# Editing a nanobody against a choice-of-anchor D domain

Our target was a choice-of-anchor D domain-containing protein from Candidatus Binatus sp., and the sequence used may represent just one domain of it.

Target sequence: MTPTATPTATTVPVALKVSPHAAKLGKVVLGNDAVGKPKKITIANKSKTTPVTFSSIVASGDFAMVNGCGATLEPKSKCSVSISFKPTTLGARDGTLTIRSNADNSPSSVSLSGIGTQPKK

The site lay mostly across strands and their neighboring loops, a surface of small side chains interspersed with lysines. The binder was a nanobody of 120 residues.

Starting sequence: QVQLQESGGGLVQAGGSLRLSCAASGSTSSIFGMGWYRQAPGKQRELLASIFSSGDTDYADSVKDRFTISRDNAKNTVYLQINSLKPEDTAVYYCNSVTWKTASSTEQYWGQGTQVTVSS

Backbone model:
């Protein structure tokens, strides 16, 4: 491990690839216990040698996640999170999935959107 | 609030199959997703398969051609069919549920696990 100096060799930085960069969760009725189709966000460790350690993976706003990633993501491996939308108000709702780690390009973010609709009575 | 009970594990020869069951009880109406994880000694727990209240499923790449998740809504039970088993599949298999606590908050519940041992 080189503590302070940047070598001249062509080394690939420790980077996560997160796709997609935006997820649209569609229309969901307010107060519904069933949410719309979940959206999958794929997180890939592009390093050939260095594990990525996550410090947090958090969805904000009216969005929540099922986390399929462990505490670490091995080199050249990938994991995914599934995002669900449960609106608290009518109309357009926005949120962000934020992925913090020891990767050189941390934090990574994914914009999240959906539309809350009125319950039928 | 949710209790999960796994069953169906055991000893099986390589190439064999098992069906794991996870029965959910308690406050099950707020569950929006259930899944199967496994953990072998010295390894981190890994997500294998998920099934959502929408009916959608998702699989880890390592198992997607051999494992199938399904659900019987009347019984509040989720199954994992695990085929073409290899010694590397030896692990404790855990059921998990995710429930909405609030619009932006969830809570997870875990079963106690069921051991799957695959002999060579």
């Amino acid at each position: 491990m080189t503590p302070t100096a940047t070598p001249t060799a062509t080394t690939v930085p420790v980077a996560l690839k997160v796709s997609p960069h935006a997820a649209k969760l569609g229309k969901v009725v307010l107060g519904n216990d069933a949410v719309g189709k979940p959206k999958k966000i794929t997180i890939a460790n592009k390093s050939k040698t260095t594990p990525v350690t996550f410090s947090s993976i958090v969805a904000s706003g009216d969005f929540a996640m099922v986390n399929g990633c462990g505490a670490t993501l091995e080199p050249k491996s990938k994991c995914s999170v599934s995002i669900s939308f449960k609106p608290t108000t009518l109309g357009a709702r926005d949120g962000t999935l934020t992925i913090r780690s020891n990767a050189d390009n941390s934090p990574s973010s994914v914009s999240l959107s959906g539309i809350g609709t009125q319950p039928k009575k | 609030q949710v209790q999960l009970q796994e069953s169906g594990g055991g000893l099986v020869q390589a190439g064999g199959s098992l069906r794991l069951s996870c029965a959910a009880s308690g406050s099950t109406s707020s569950i929006f997703g259930m899944g199967w994880y496994r953990q072998a000694p010295g390894k981190q727990r890994e997500l294998l398969a998920s099934i959502f209240s929408s009916g959608d499923t998702d699989y880890a790449d390592s198992v997607k051609d051999r494992f199938t998740i399904s659900r019987d809504n009347a019984k509040n039970t989720v199954y994992l069919q695990i085929n073409s088993l290899k010694p590397e599949d030896t692990a404790v298999y855990y059921c998990n549920s995710v429930t909405w606590k609030t619009a932006s908050s969830t809570e997870q519940y875990w079963g106690q696990g069921t051991q799957v041992t695959v002999s060579s």

All complexes here were modeled, and every binding outcome was a prediction drawn from those models. Numbering runs sequentially along each chain, without an antibody scheme, and edits always refer to the binder.

Let's begin with how the two met. In the binder's CDR1 loop, Phe32 rested on target Val66 and Ser84. In CDR2, Phe52 lay against target Pro38, Val66 and Ser82, while Asp56 and Asp58 formed salt bridges with target Lys37 and Lys40, respectively. From CDR3, Trp100 covered target Ala64 and Lys86, Ala103 met target Thr88, and Thr106 met target Ala64. The framework contributed too, with Leu47 against target Gly68 and Gln44 hydrogen bonded to the backbone of target Ala71 and Thr72.

Each trial was built on, and compared with, the best design so far, which I'll call the current lead.

## Trial 1: S54F

We start in CDR2 with S54F, whose predicted effect was strongly negative. Binder Ser54 had only grazed target Val35, Gly36 and Pro38, and with phenylalanine there, the nanobody could not be placed reliably. A serine making little contact may still sit in a tight space, and the ring plausibly needed more room than this stretch offered.

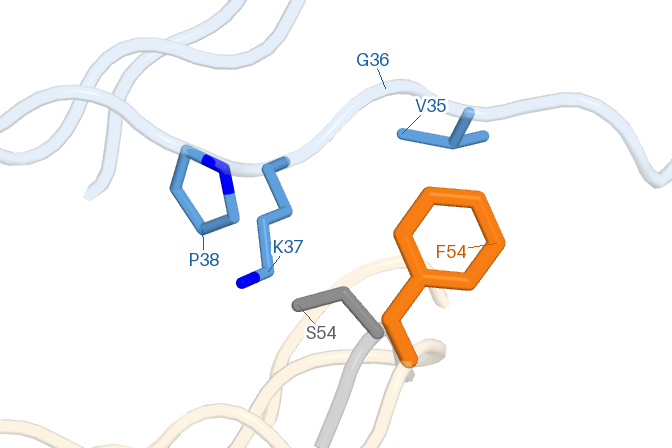
The S54F edit, with the old side chain in gray, the new one in orange, and target Val35, Gly36, Lys37 and Pro38 in blue. Dashes in these pictures mark polar contacts in a single prediction; the text goes by what most predictions agree on, which may be fewer bonds.

## Trial 2: S104L

For S104L, in CDR3, the predicted effect was about neutral. The serine had brushed target Gly61, and the longer leucine settled against it. That closer contact brought no evident benefit, perhaps because glycine offers a hydrophobic partner so little surface. The starting design remained the current lead.

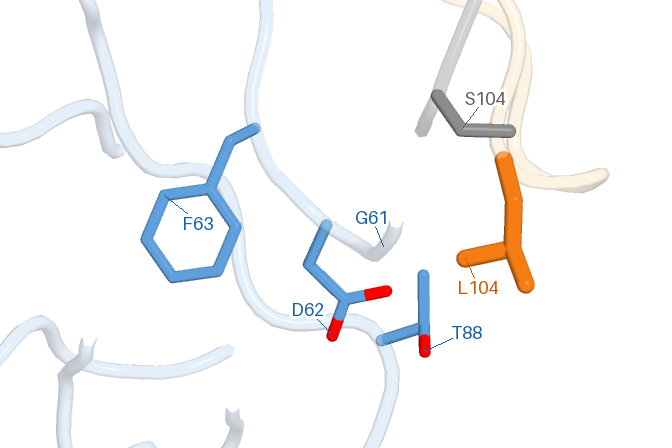
S104L beside target Gly61, Asp62, Phe63 and Thr88.

## Trial 3: F52K + D58E

Together, F52K + D58E had a large negative predicted effect. Before, binder Phe52 had covered target Pro38, Val66 and Ser82, and binder Asp58 had paired with target Lys40. Afterward, no dependable arrangement emerged. Lysine replaced a flat ring with a positive charge near the target's own lysines, while glutamate kept the acid but lengthened its reach. Either could have been responsible, and neither was kept.

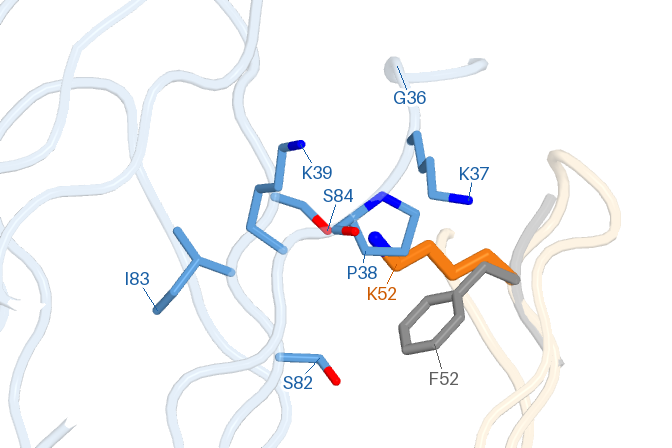
F52K, with the variant laid onto the earlier pose, near target Lys37, Pro38, Lys39, Ser82 and Ser84.

## Trial 4: F32G

In CDR1, F32G also came out strongly negative in the prediction. Binder Phe32 had leaned on target Val66 and Ser84, and without its side chain the binding geometry became uncertain. Glycine removes packing surface and loosens the backbone, so the cost may have come from both.

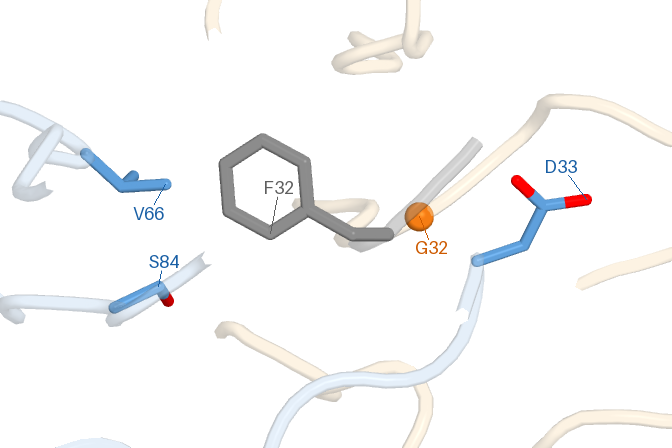
F32G, superimposed on the earlier pose, with target Asp33, Val66 and Ser84.

## Trial 5: S53G + V98Y

Next came S53G + V98Y, and the predicted effect was positive. Binder Ser53 had lightly touched target Val35, whereas glycine made no consistent contact. In CDR3, Val98 had only just reached target Val66, but tyrosine lay against both target Met65 and Val66. Meanwhile, binder Phe32 gave up its contact with that valine.

It is tempting to credit the ring for covering more of the strand, but the edits arrived together, and glycine might have helped CDR2 adjust. Both were carried forward in the current lead.

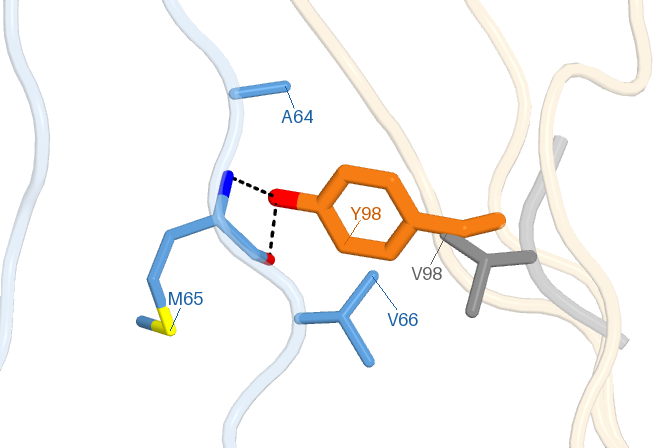
V98Y alongside target Ala64, Met65 and Val66.

## Trial 6: Y98I

The predicted effect of Y98I was negative. Where binder Tyr98 had spanned target Met65 and Val66, isoleucine left the complex without a trustworthy pose. Hydrophobic character alone was apparently insufficient, and the tyrosine stayed.

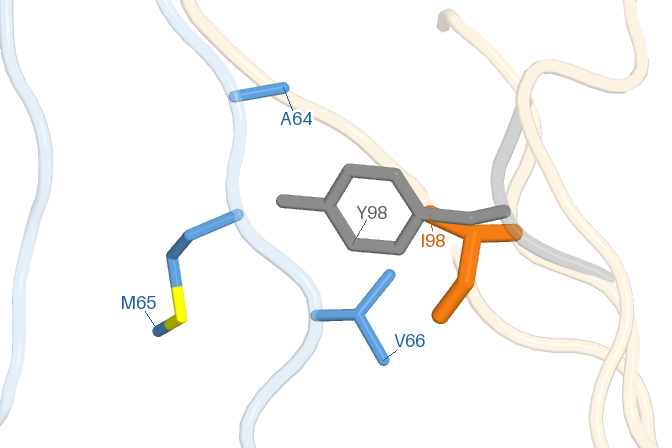
Y98I with target Ala64, Met65 and Val66.

## Trial 7: S54N

Back in CDR2, S54N produced a strongly negative predicted effect. Binder Ser54 had skimmed target Lys37 and Pro38, and the asparagine variant could not be positioned with confidence. Asparagine is polar like serine, but larger. Taken with the phenylalanine result, this suggested a limit on size.

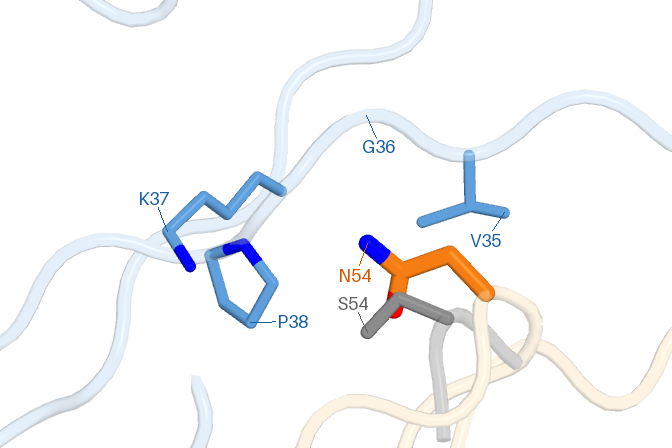
S54N next to the target segment from Val35 to Pro38.

## Trial 8: Y98M

With Y98M, the prediction moved in the negative direction. Methionine still reached target Met65 and Val66, but only glanced off residues that tyrosine had pressed against. A flexible chain was probably a poor substitute for a broad, rigid ring.

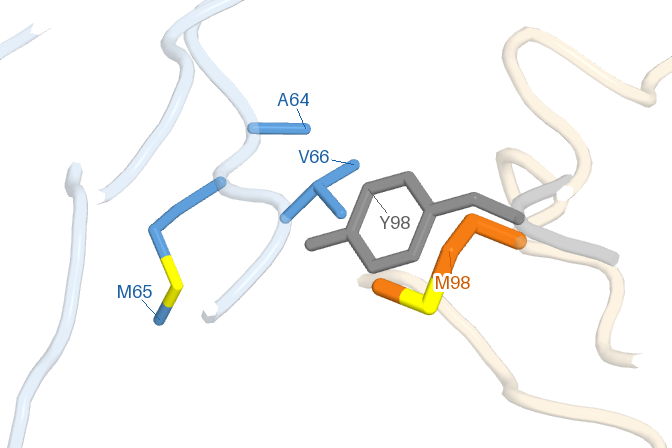
Y98M opposite target Ala64, Met65 and Val66.

## Trial 9: D58Y + S104T

The pair D58Y + S104T was predicted to have a strongly negative effect. Binder Asp58 had nestled against target Lys40 in a salt bridge, while binder Ser104 had made faint contact with target Gly61, Asp62 and Thr88. The variant gave no reliable complex. Losing the charge pair seemed the likelier cause, although neither edit was tested alone.

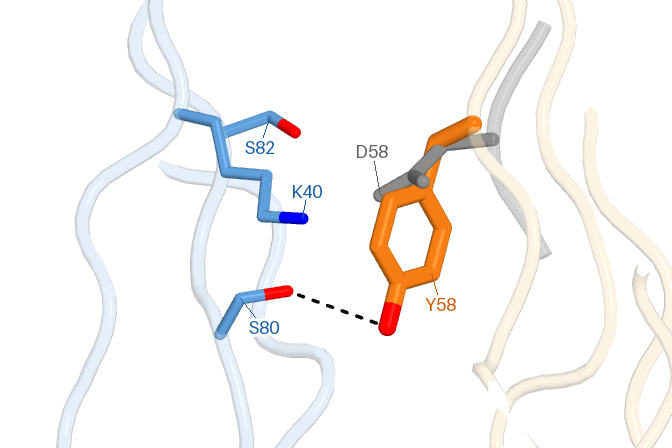
D58Y near target Lys40, Ser80 and Ser82.

## Trial 10: T106W

Further along CDR3, T106W had a positive predicted effect. In the current lead, Thr106 had scarcely reached target Ala64, whereas tryptophan lay across target Ala64 and Met65. Alanine's small side chain leaves room for a large ring to approach a strand, which may explain the gain.

Contacts also changed elsewhere. Binder Ser54 settled against target Lys37, binder Asp58 gained a hydrogen bond to target Ser80, and framework Asp61 formed a salt bridge with target Lys78, while binder Gln44 lost its packing against target Gly70. This variant became the current lead.

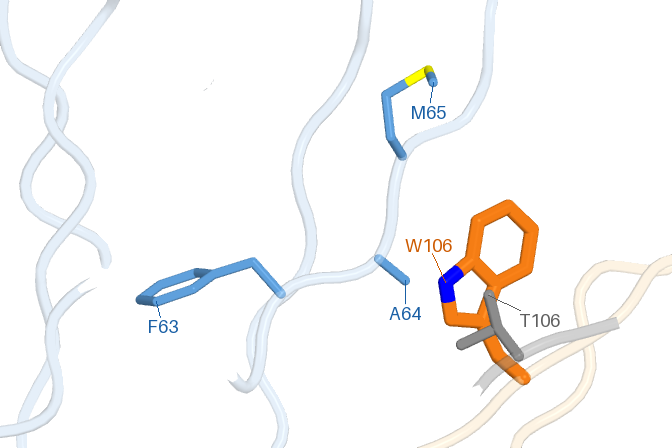
T106W beside target Phe63, Ala64 and Met65.

## Trial 11: Y98P

For Y98P, the predicted effect was negative. Binder Tyr98 had by now been resting on target Val66, but proline met target Ala64 instead, and the pose shifted. Binder Phe32 reached target Lys86, and binder Tyr37 and Gln44 gained hydrogen bonds to the backbone of target Asn67 and Thr72, respectively. However, the hydrogen bond to target Ser80 and the salt bridge to target Lys78 disappeared. Proline's constrained backbone may have reshaped CDR3, and the new contacts apparently did not compensate.

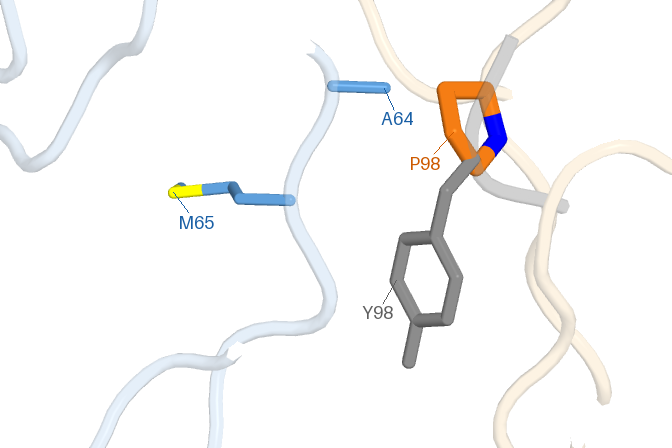
Y98P, with the old binder laid onto the new pose, near target Ala64 and Met65.

## Trial 12: S104T + W106V

A large negative predicted effect followed S104T + W106V. Binder position 104 merely traded a light touch on target Thr88 for one on Gly61. Binder Val106 kept target Ala64 but lost Met65. Although binder Gln44 gained contacts with target Gly70 and Thr72, those with target Lys37, Ser80 and Lys78 that had arrived with tryptophan vanished. That pattern pointed toward the missing ring, without excluding a role for the threonine.

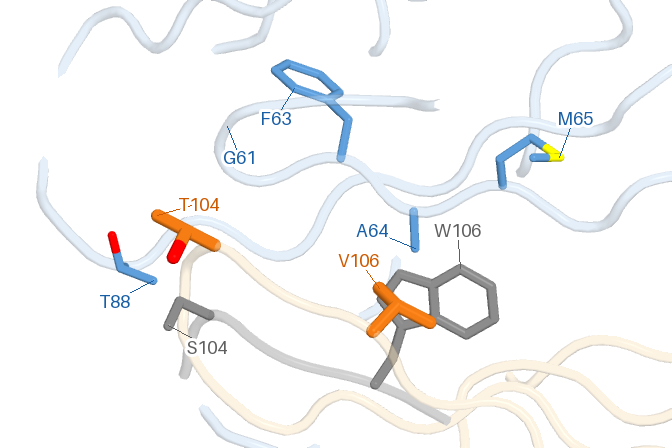
S104T + W106V with target Gly61, Phe63, Ala64, Met65 and Thr88.

## Trial 13: T28I

Returning to CDR1, we come to T28I, for which the predicted effect was positive. Neither threonine nor isoleucine made lasting contact with the target. Elsewhere, binder Trp106 extended onto target Val66, binder Phe52 left that same residue, and binder Gln44 lost its hydrogen bond to the backbone of target Ala71. These contacts did not clearly explain the improvement. Ile28 joined the current lead.

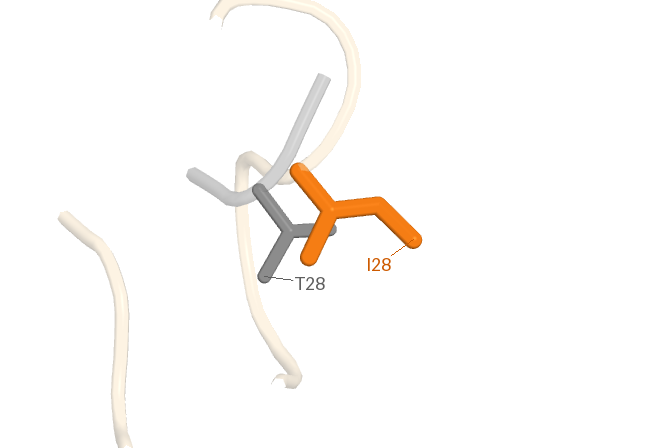
T28I, with no target residue close enough to be drawn.

## Trial 14: W106T

Restoring the original residue through W106T had a strongly negative predicted effect. Tryptophan had covered target Ala64, Met65 and Val66, while threonine hardly reached the alanine. Binder Phe32 and Gln44 recovered earlier contacts, but binder Ser54, Asp58 and Trp100 lost theirs with target Lys37, Ser80 and Phe85, respectively. This single edit supported the idea that the large ring helped seat the wider interface.

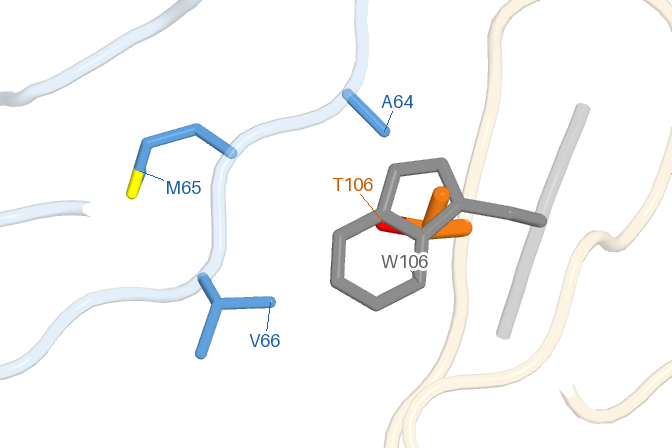
W106T facing target Ala64, Met65 and Val66.

## Trial 15: G53S + S54N

When G53S + S54N was tried, the predicted effect was strongly negative. Binder Ser53 brushed target Ala34 and Val35, just as glycine had. Binder Asn54, however, exchanged serine's close fit against target Lys37 for glancing contacts from Val35 to Pro38, and binder Trp100 lost target Phe85. Since S54N had already fared poorly alone, asparagine was the more probable cause.

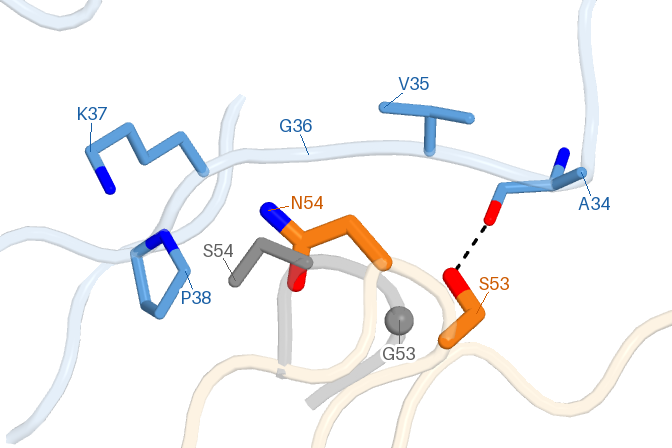
G53S + S54N along the target segment from Ala34 to Pro38.

## Trial 16: Y98L

The edit Y98L gave a large negative predicted effect. Binder Tyr98 had sat against target Val66, and with leucine no convincing placement was found. As with isoleucine and methionine, an aliphatic side chain seemed unable to stand in for the ring.

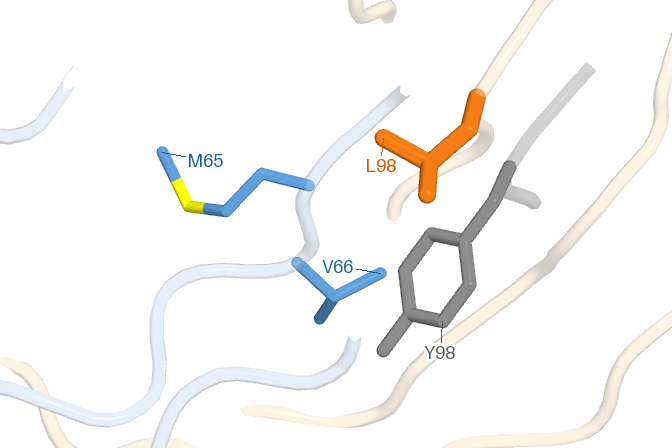
Y98L near target Met65 and Val66.

## The design with T28I + S53G + V98Y + T106W

The best design overall came from trial 13. It carried T28I + S53G + V98Y + T106W, its modeled interface was confident, and the combined predicted effect relative to the start was strongly positive.

Final sequence: QVQLQESGGGLVQAGGSLRLSCAASGSISSIFGMGWYRQAPGKQRELLASIFGSGDTDYADSVKDRFTISRDNAKNTVYLQINSLKPEDTAVYYCNSYTWKTASSWEQYWGQGTQVTVSS

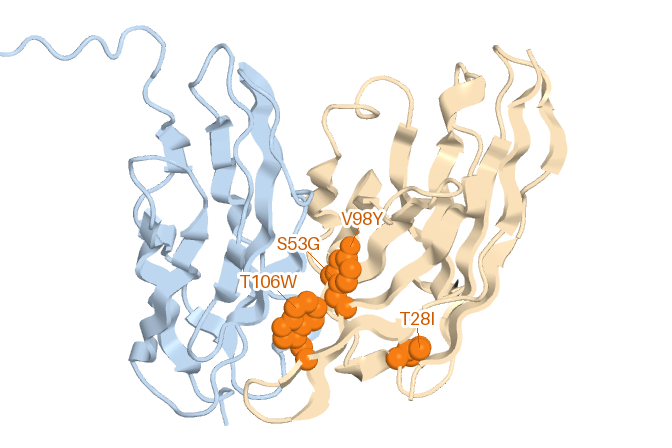
The whole final complex, with the target in pale blue, the binder in pale orange, and side chains that differ from the start as orange spheres.

So what did this target want? The predictions favored broad aromatic side chains over its strands. Binder Trp106 covered target Ala64 through Val66, and binder Tyr98 met target Val66. Binder Phe32 lay on target Ala64 and Ser84, and binder Phe52 on target Pro38 and Ser82. Binder Trp100 spanned target Ala64 and Ser84 through Lys86, although it was never varied.

Around those rings, the favored models set acids against lysines: binder Asp56, Asp58 and Asp61 paired with target Lys37, Lys40 and Lys78, respectively. Of these acids only Asp58 was edited, and never alone. Binder Lys64 also sat near target Lys78, a possible repulsion that went untested.

The predictions further favored a small serine at binder position 54 and, for unclear reasons, isoleucine at 28, while the contribution of binder Gly53 remained unresolved. On the binder, they argued against enlarging residue 54, against removing the rings at 32, 98 or 106, and, more tentatively, against disturbing Phe52 or Asp58.